The target was the zinc finger Ogr/Delta-type domain-containing protein, from Bacteria.

Target sequence: MTQEQGPVCPHCNENLQPFELPDNTGWETGFQLACFNDECPYFVRGWEHMQEKYAVKASYRYRVDPTSGKASPLAVWSTDAIKDRILDANVSADSDDTPDDGSSS

Starting nanobody, numbered sequentially along the chain: EVQLVESGGGVVQPGGSLRLSCVASRIDVVLLEVAWYRQTPGNQRDWLATIAIFGRTRYADSVKGRFTVSRDNAKNTVYLQMNSLRPEDTALYYCRDLNRNYWGQGTLVTVSS

Structure prediction before any mutation:
Amino acid sequence: MTQEQGPVCPHCNENLQPFELPDNTGWETGFQLACFNDECPYFVRGWEHMQEKYAVKASYRYRVDPTSGKASPLAVWSTDAIKDRILDANVSADSDDTPDDGSSS
Amino acid sequence: EVQLVESGGGVVQPGGSLRLSCVASRIDVVLLEVAWYRQTPGNQRDWLATIAIFGRTRYADSVKGRFTVSRDNAKNTVYLQMNSLRPEDTALYYCRDLNRNYWGQGTLVTVSS
């Protein structure tokens, strides 16, 4: 199976969007791909699934690792979770870079 | 607010084993993609292992076969089982919520001959 074409969500046929990972996550890239379509059946069904199986108010989105092409669910705790990390073509991130790892405790 | 608290660190001889715990509060651990890291002085934190929603795991080559990450949803805890420990495994160990980019406070592991 070739990885040349821009990937689409198999559940809703919308394009997957890249989102930024935190640094040093063990993935080969600094981003993953996910379906952020709020009407995607996978995401919509996920709310019911998580409530029924785990009694939690959460869902998941279809995610693909761009290096391996393998899919895995991306857990989300709200409709807007992780959307602030979606990579736009013209994103400038020079002012949000704070090395903070517990100094505010 | 979500909190992660590591525990289980201590002093152990080379070749020994230790199990670290990462207890989540204010969120069910099933929602978390949790990773373990370690840090030595003057260095960045190194990724070791990740457990994702529904139990999928990944490991750094440096620990594959020696370390195992697991989750107990009933105890809201992620574990790192460390076997065949070496002096170079001495470090401060952290768990991290990769979805929200939140770190625990760390637990110290010392492997000393």

Every structure and every binding outcome described here was computed, and none was measured in the laboratory.

## Candidate 1: L98Y

The first replacement fell in CDR3 of the starting nanobody, which served as the running best. Leu98 made only slight contact with the target's Pro22, Thr25 and Arg85. Put simply, L98Y was predicted to make this binder stick to the target much less tightly, and it was not kept. Tyr98 rested on the target's Leu21 and Thr25, but the binder's Arg58 lost its side-chain hydrogen bonds to the backbones of target Thr25 and Gly26. The larger aromatic ring probably fitted poorly where a compact aliphatic side chain had been.

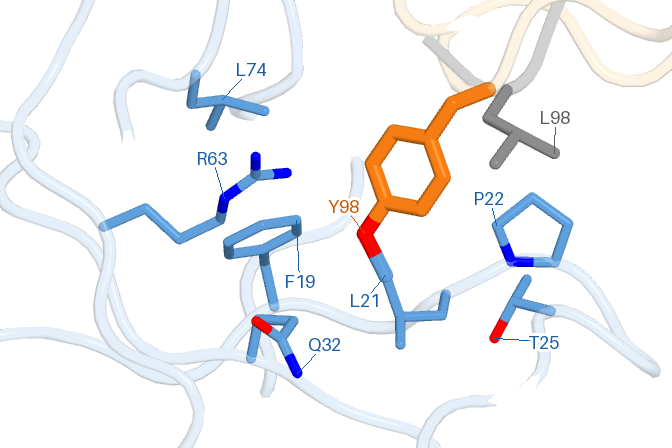
Close-up of L98Y, with the old side chain in gray, the new one in orange and the target's Phe19, Leu21, Pro22, Thr25, Gln32, Arg63 and Leu74 in blue. These views use one predicted model apiece and draw its polar contacts as dashes; the text goes by what most predictions agree on, which may be fewer bonds.

## Candidate 2: I53V/L98I

Ile53 in CDR2 packed against the target's Met50, Pro73 and Ala75, while Leu98 in CDR3 made the slight contacts already described. The I53V/L98I variant should bind the target about as well as the running best, so the starting nanobody stayed in place. Val53 kept only Ala75, Ile98 settled against Thr25, and the backbone of the binder's Asn99 gained a hydrogen bond to target Arg85. Both replacements preserved aliphatic character, which may be why so little changed overall.

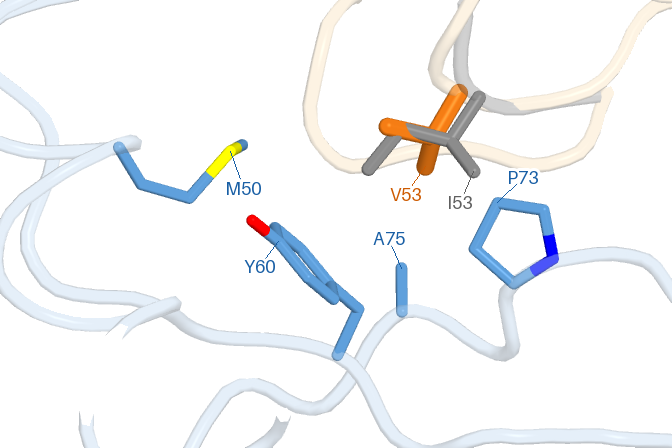
Close-up of I53V, showing the target's Met50, Tyr60, Pro73 and Ala75.

## Candidate 3: D28R/L31A

Both replacements lay in CDR1. Asp28 rested against the target's Val56, and Leu31 against Val56 and Ala58. Here D28R/L31A was examined, and binding to the target was predicted to be enhanced by it. The pair was carried forward as the new running best. Arg28 still lay along Val56, whereas Ala31 made only faint contact with Ala58 and Ala75. The contacts do not account for the gain, and the two replacements were not separated.

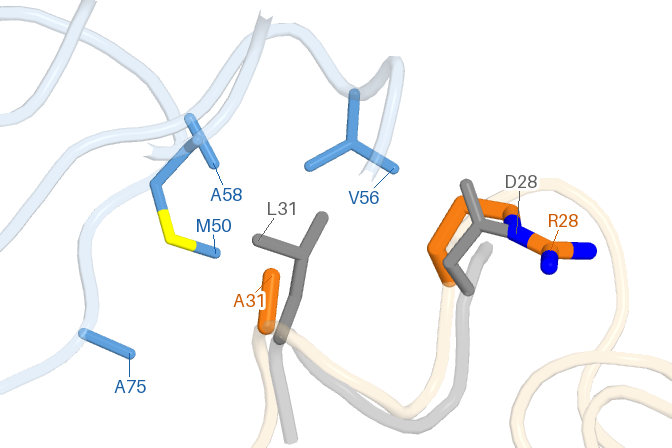
Close-up of D28R and L31A, showing the target's Met50, Val56, Ala58 and Ala75.

## Candidate 4: R58S/N99E

In the running best, the side chain of Arg58 in CDR2 formed hydrogen bonds to the backbones of target Thr25 and Gly26 and packed on Trp27. Asn99 in CDR3 leaned on target Trp77, and its backbone was hydrogen-bonded to Arg85. Our model suggests that R58S/N99E strongly hinders recognition of the target, and the pair was dropped. Ser58 had no lasting contact with the target. Glu99 kept both of its predecessor's contacts and added Ile82, while the binder's Ile53 gained Tyr60. Serine was probably too short to replace arginine, although the pairing leaves the share of each replacement open.

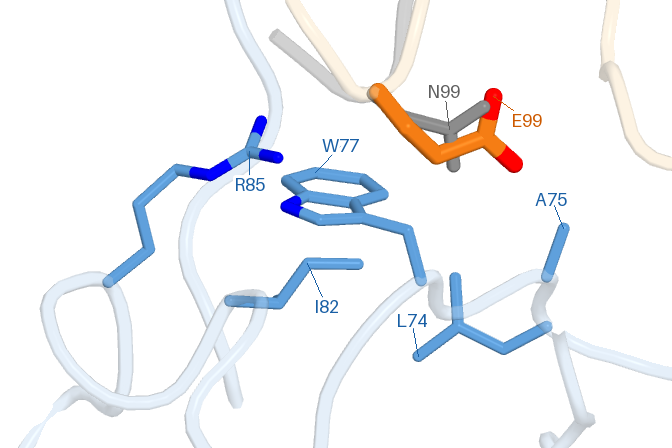
Close-up of N99E, showing the target's Leu74, Ala75, Trp77, Ile82 and Arg85.

## Candidate 5: R58W

This replacement changed Arg58 alone, with its hydrogen bonds to the backbones of target Thr25 and Gly26 and its packing on Trp27. R58W was evaluated, and this binder was predicted to bind more weakly than the running best, which therefore stood. Trp58 still packed on target Trp27 but formed neither hydrogen bond, and the binder's Ile53 lost Met50. Stacking on the tryptophan apparently did not make up for the lost polar contacts.

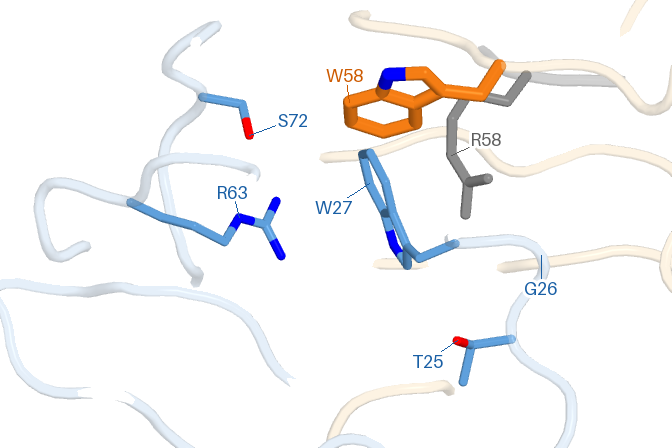
Close-up of R58W, showing the target's Thr25, Gly26, Trp27, Arg63 and Ser72.

## Candidate 6: E33Q/N99A

Glu33 in CDR1 formed a salt bridge with target Arg63. Asn99 packed on Trp77, with its backbone hydrogen-bonded to Arg85. Put simply, E33Q/N99A was predicted to make this binder stick to the target less tightly, and neither replacement was retained. Gln33 made only marginal contact with Arg63, while Ala99 kept both the packing and the backbone hydrogen bond. Glutamine carries no charge and cannot form the salt bridge, which is the likelier source of the loss, though the two replacements were not tried apart.

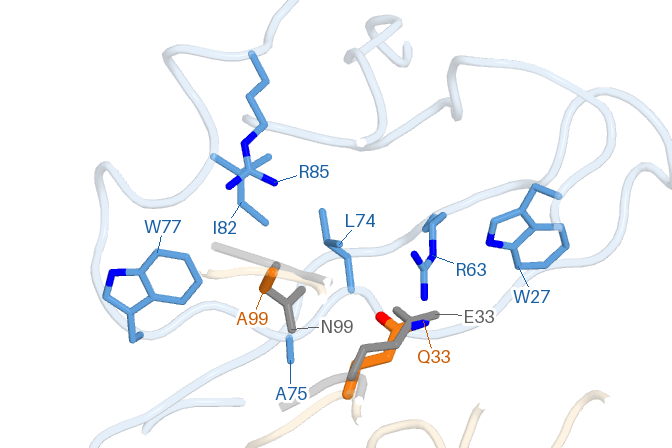
Close-up of E33Q and N99A, showing the target's Trp27, Arg63, Leu74, Ala75, Trp77, Ile82 and Arg85.

## Candidate 7: R28Y/R96G

Arg28, one of the replacements already carried forward, lay against target Val56. In CDR3, the side chain of Arg96 was hydrogen-bonded to the backbone of target Asp23. The R28Y/R96G variant should bind the target far less tightly than the running best, which was left unchanged. Tyr28 kept its contact with Val56, but Gly96 had no lasting contact. The binder's Ile53 gained Tyr60 and its Leu98 gained Thr25. Glycine has no side chain with which to restore the hydrogen bond, so its loss may have weighed most.

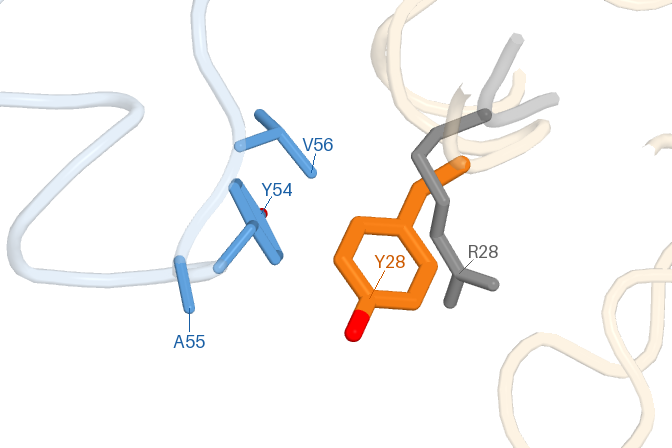
Close-up of R28Y, showing the target's Tyr54, Ala55 and Val56.

## Candidate 8: L98W

Leu98 still made only slight contact with target Pro22, Thr25 and Arg85. Here L98W was examined, and binding to the target was predicted to be diminished by it, so leucine was retained. Trp98 packed on Leu21 and Thr25, while the binder's Arg96 gained Pro22 and its Asn99 gained Ile82. More contact did not bring a better prediction. As with tyrosine at this position, the aromatic ring was probably too bulky for the site.

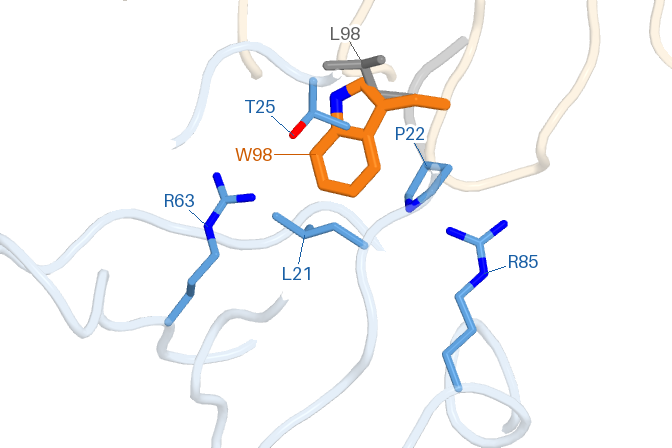
Close-up of L98W, showing the target's Leu21, Pro22, Thr25, Arg63 and Arg85.

## Candidate 9: V30M/F54Y

Val30 in CDR1 packed on target Tyr54 and Val56. Phe54 in CDR2 covered the target's His49, Met50, Tyr60 and Pro73. Our model suggests that V30M/F54Y severely hinders recognition of the target, and the running best was unchanged. Met30 kept only target Tyr54, and the binder's new Tyr54 kept only Pro73. Elsewhere, Arg96 gained Pro22, and the side chain of Asn99 formed a hydrogen bond to the backbone of Ala75. Tyrosine's added hydroxyl probably suited this largely nonpolar contact poorly, but the contribution of V30M cannot be separated.

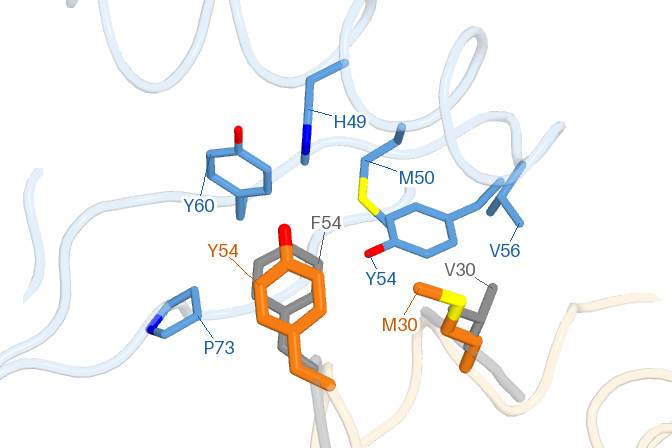
Close-up of V30M and F54Y, showing the target's His49, Met50, Tyr54, Val56, Tyr60 and Pro73.

## Candidate 10: R58W/N101W

Arg58 held the backbones of target Thr25 and Gly26 and packed on Trp27, while Asn101 in CDR3 rested on Pro22. R58W/N101W was evaluated, and this binder was predicted to bind more weakly than the running best. Neither tryptophan was kept. Trp58 had no lasting contact this time, whereas Trp101 spread over the target's Glu20, Leu21, Pro22 and Arg85. The binder's Arg96 also gained Pro22, and its Asn99 gained Ile82. The broad new packing apparently did not offset the loss of the arginine's hydrogen bonds.

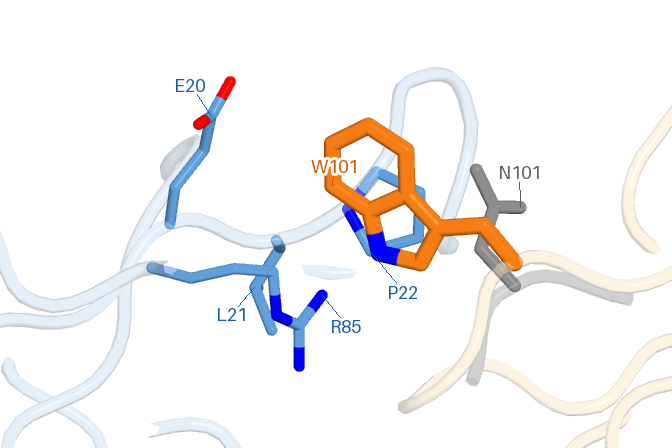
Close-up of N101W, showing the target's Glu20, Leu21, Pro22 and Arg85.

## Candidate 11: I27V

Ile27 in CDR1 had no lasting contact with the target. Put simply, I27V was predicted to make this binder stick to the target more tightly, and it joined D28R/L31A in the new running best. Val27 did not touch the target either, so the contacts do not explain the gain. Any benefit was presumably indirect, arising within the binder itself.

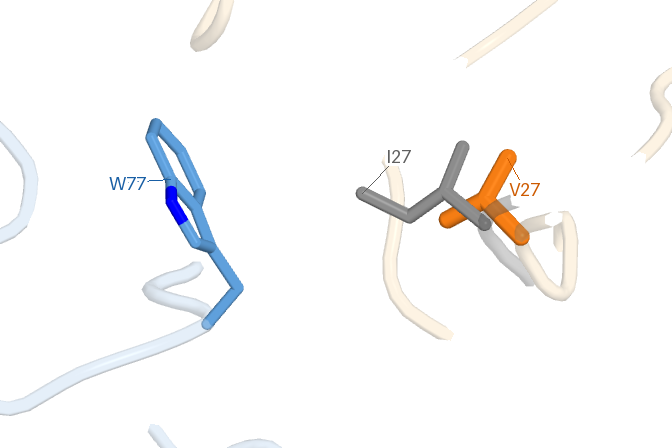
Close-up of I27V, showing the target's Trp77.

## Candidate 12: R58M/N101F

Arg58 kept its hydrogen bonds to the backbones of target Thr25 and Gly26 and its packing on Trp27, and Asn101 rested on Pro22. The R58M/N101F variant should bind the target less tightly than the running best, so both original residues stayed. Met58 still packed on Trp27, and Phe101 touched Pro22 and Arg85. The binder's Arg96 gained Pro22 but lost its hydrogen bond to the backbone of Asp23. Methionine is nonpolar and could not replace the arginine's hydrogen bonds, a likely part of the loss.

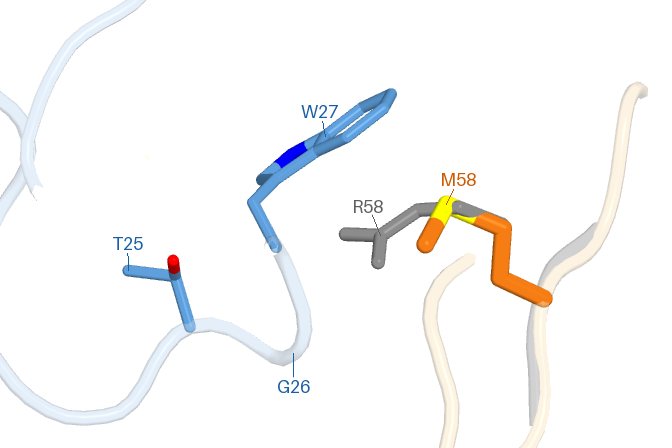
Close-up of R58M, showing the target's Thr25, Gly26 and Trp27.

## Candidate 13: I53F/R96E

Ile53 packed on target Pro73 and Ala75, and the side chain of Arg96 was hydrogen-bonded to the backbone of Asp23. Here I53F/R96E was examined, and binding to the target was predicted to be greatly diminished by it. The running best stood. Phe53 reached Met50 and Tyr60 as well as Pro73 and Ala75, but Glu96 had no lasting contact, and the binder's Asn101 lost Pro22. Reversing the charge at position 96 probably did the greater harm, since Phe53 gained contacts, though the pair was not split.

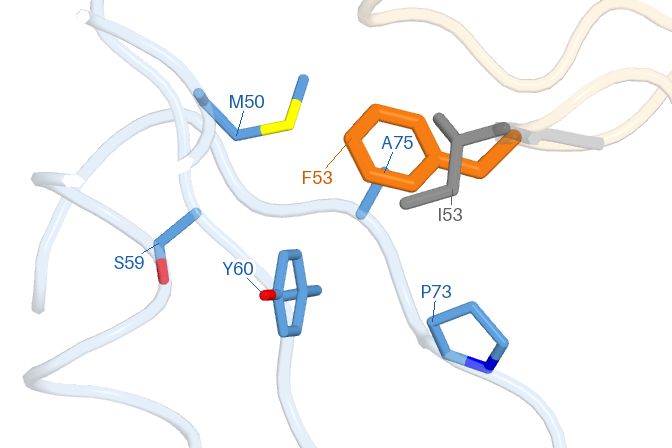
Close-up of I53F, showing the target's Met50, Ser59, Tyr60, Pro73 and Ala75.

## Candidate 14: F54Y/N101K

The binder's Phe54 packed on target His49, Met50, Tyr60 and Pro73, and Asn101 on Pro22. Our model suggests that F54Y/N101K strongly hinders recognition of the target, and the pair was set aside. The binder's Tyr54 kept His49, Tyr60 and Pro73 and added a hydrogen bond to Tyr60, but lost Met50. Lys101 had only a glancing contact with Pro22, while Leu98 gained Thr25. The extra hydroxyl again may have suited the nonpolar surroundings poorly, although N101K could also have contributed.

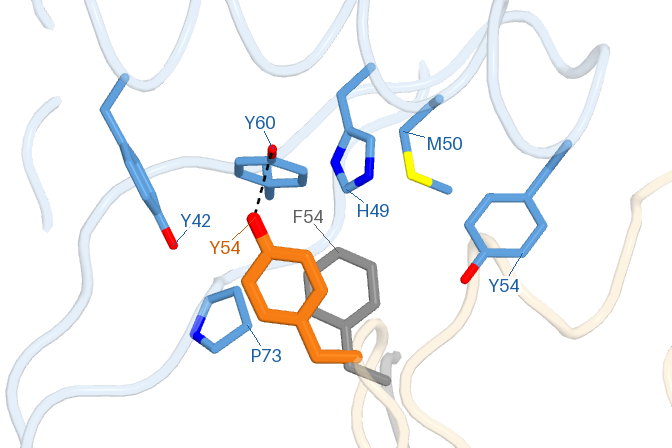
Close-up of F54Y, showing the target's Tyr42, His49, Met50, Tyr54, Tyr60 and Pro73.

## Candidate 15: T50P

Thr50 in CDR2 made slight contact with target Thr25. T50P was evaluated, and this binder was predicted to bind more weakly than the running best, so threonine stayed. Pro50 packed on Gly26 and Trp27. Val30 gained Met50, and Glu33 gained packing and a hydrogen bond with Trp27. Against this, the binder's Trp47 lost Asn24, Arg58 lost its hydrogen bond to the backbone of Thr25, and Asn101 lost Pro22. Rigid proline may have disturbed neighboring contacts.

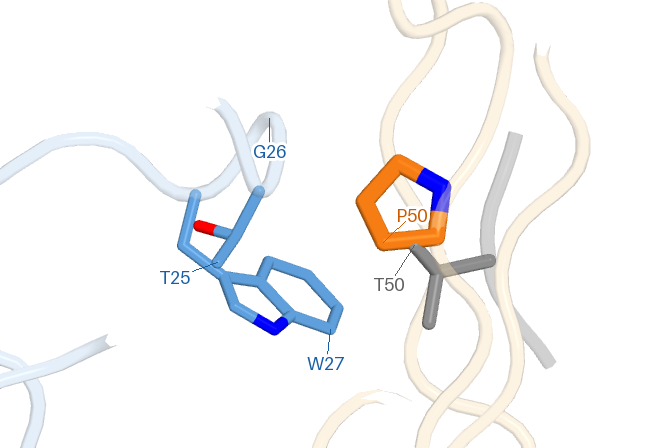
Close-up of T50P, showing the target's Thr25, Gly26 and Trp27.

## Candidate 16: R56K

Arg56 in CDR2 now made only light contact with target Ala71 and Ser72. Put simply, R56K was predicted to make this binder stick to the target about as tightly as before, and arginine was retained. Lys56 had no lasting contact. The positive charge was preserved and little contact was there to lose, which may explain the small effect.

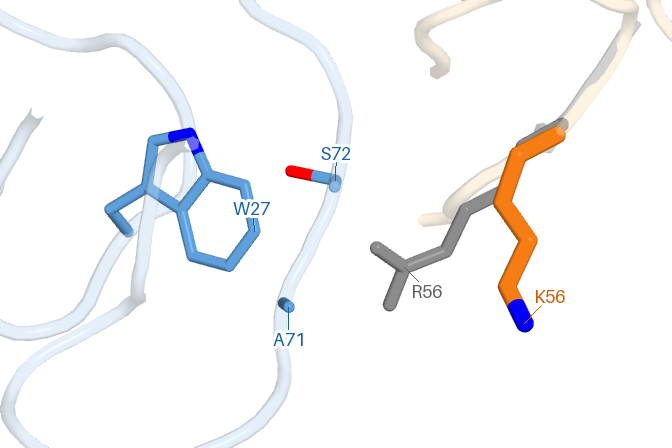
Close-up of R56K, showing the target's Trp27, Ala71 and Ser72.

## Candidate 17: I53T/R58E

Ile53 packed on target Pro73 and Ala75. Arg58 packed on Trp27 and was hydrogen-bonded to the backbones of Thr25 and Gly26. The I53T/R58E variant should bind the target far less tightly than the running best, which was unaltered. Thr53 kept only Ala75, Glu58 had no lasting contact, and the binder's Trp47 lost Asn24. Glutamate is shorter than arginine and oppositely charged, which probably contributed, but the share of I53T remains unknown.

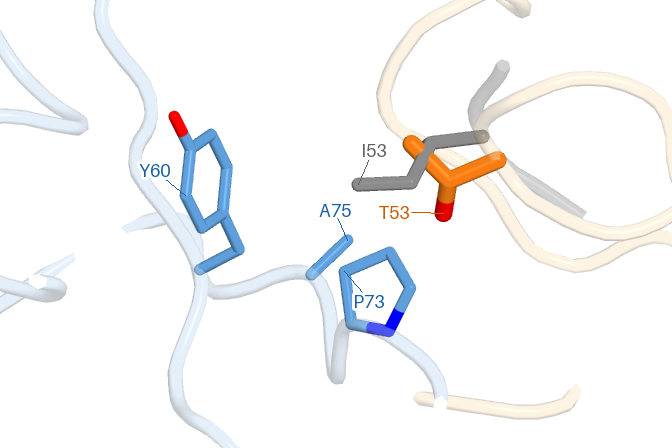
Close-up of I53T, showing the target's Tyr60, Pro73 and Ala75.

## Candidate 18: A31V/E33Y

Ala31, carried forward earlier, lightly touched target Met50, Val56, Ala58 and Ala75, and Glu33 held its salt bridge with Arg63. Here A31V/E33Y was examined, and binding to the target was predicted to be greatly diminished by it. Alanine and glutamate both stayed. Val31 packed on Ala58. Tyr33 packed on Arg63 and formed hydrogen bonds to that residue and to the backbone of Pro73. The binder's Phe54 gained target Tyr54, while Trp47 lost Asn24. Neutral tyrosine could not preserve the salt bridge, a probable part of the loss.

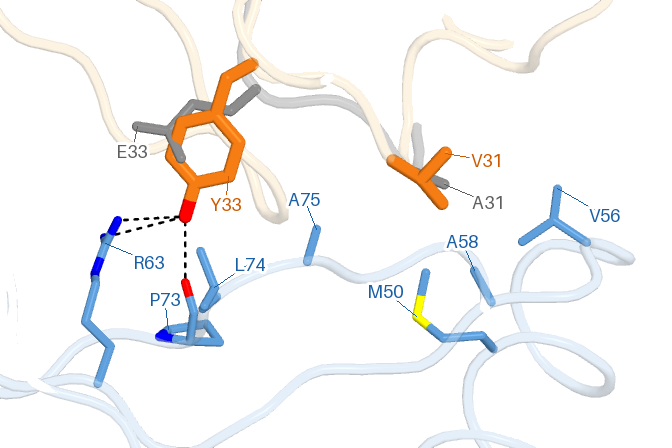
Close-up of A31V and E33Y, showing the target's Met50, Val56, Ala58, Arg63, Pro73, Leu74 and Ala75.

## Candidate 19: A52N/R56E

Both replacements lay in CDR2. Ala52 had no lasting contact with the target, and Arg56 only brushed Ala71 and Ser72. Our model suggests that A52N/R56E enhances recognition of the target, and the pair was carried forward. Asn52 packed on Pro73, while Glu56 lightly touched Ser72 and Pro73. The binder's Arg96 gained Pro22, but Trp47 lost Asn24 and Phe54 lost His49 and Met50. The larger Asn52 may have helped by reaching Pro73, though the effect of R56E was not isolated.

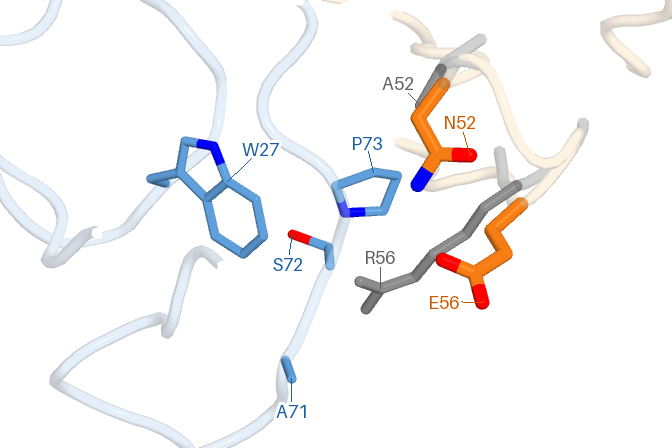
Close-up of A52N and R56E, showing the target's Trp27, Ala71, Ser72 and Pro73.

## Overall best

The overall best design combined I27V, D28R, L31A, A52N and R56E, and was predicted to bind far more tightly than the starting nanobody.

Final sequence: EVQLVESGGGVVQPGGSLRLSCVASRVRVVALEVAWYRQTPGNQRDWLATINIFGETRYADSVKGRFTVSRDNAKNTVYLQMNSLRPEDTALYYCRDLNRNYWGQGTLVTVSS

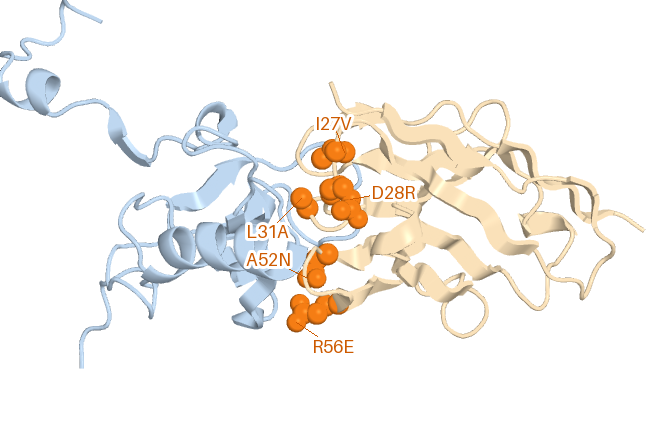
The whole final complex, with the target in pale blue, the binder in pale orange and the side chains that differ from the start as orange spheres.

## What this target wants from a binder

The predictions favored arginine at position 58, where its side chain bonded to the backbones of target Thr25 and Gly26 and packed on Trp27. Every replacement there did worse, and R58W did so alone. They also favored a negative charge at position 33 to pair with target Arg63, and arginine at position 96 to reach the backbone of Asp23. Evidence at both positions came only from paired replacements.

Around target Tyr60, Pro73 and Ala75, the predictions favored nonpolar side chains: phenylalanine at 54 and an aliphatic residue at 53, where valine was tolerated alongside L98I. Position 98 appeared to suit a compact aliphatic residue, since tyrosine and tryptophan each did worse alone. Threonine was preferred to proline at position 50. At 99 and 101, the original asparagines were never improved upon, but no replacement there was isolated.

Gains came from residues with little or no contact as well as from the core. Valine at 27 helped alone, arginine at 28 with alanine at 31 helped as a pair, and so did asparagine at 52 with glutamate at 56. Tyr37, Arg45 and Trp47 in the framework contacted the loop around target Asn24 to Gly26 but were never varied, so their importance is untested. The main things to avoid, on these predictions, are giving up the charged residues at 33, 58 and 96, and counting added aromatic contact as a gain in itself.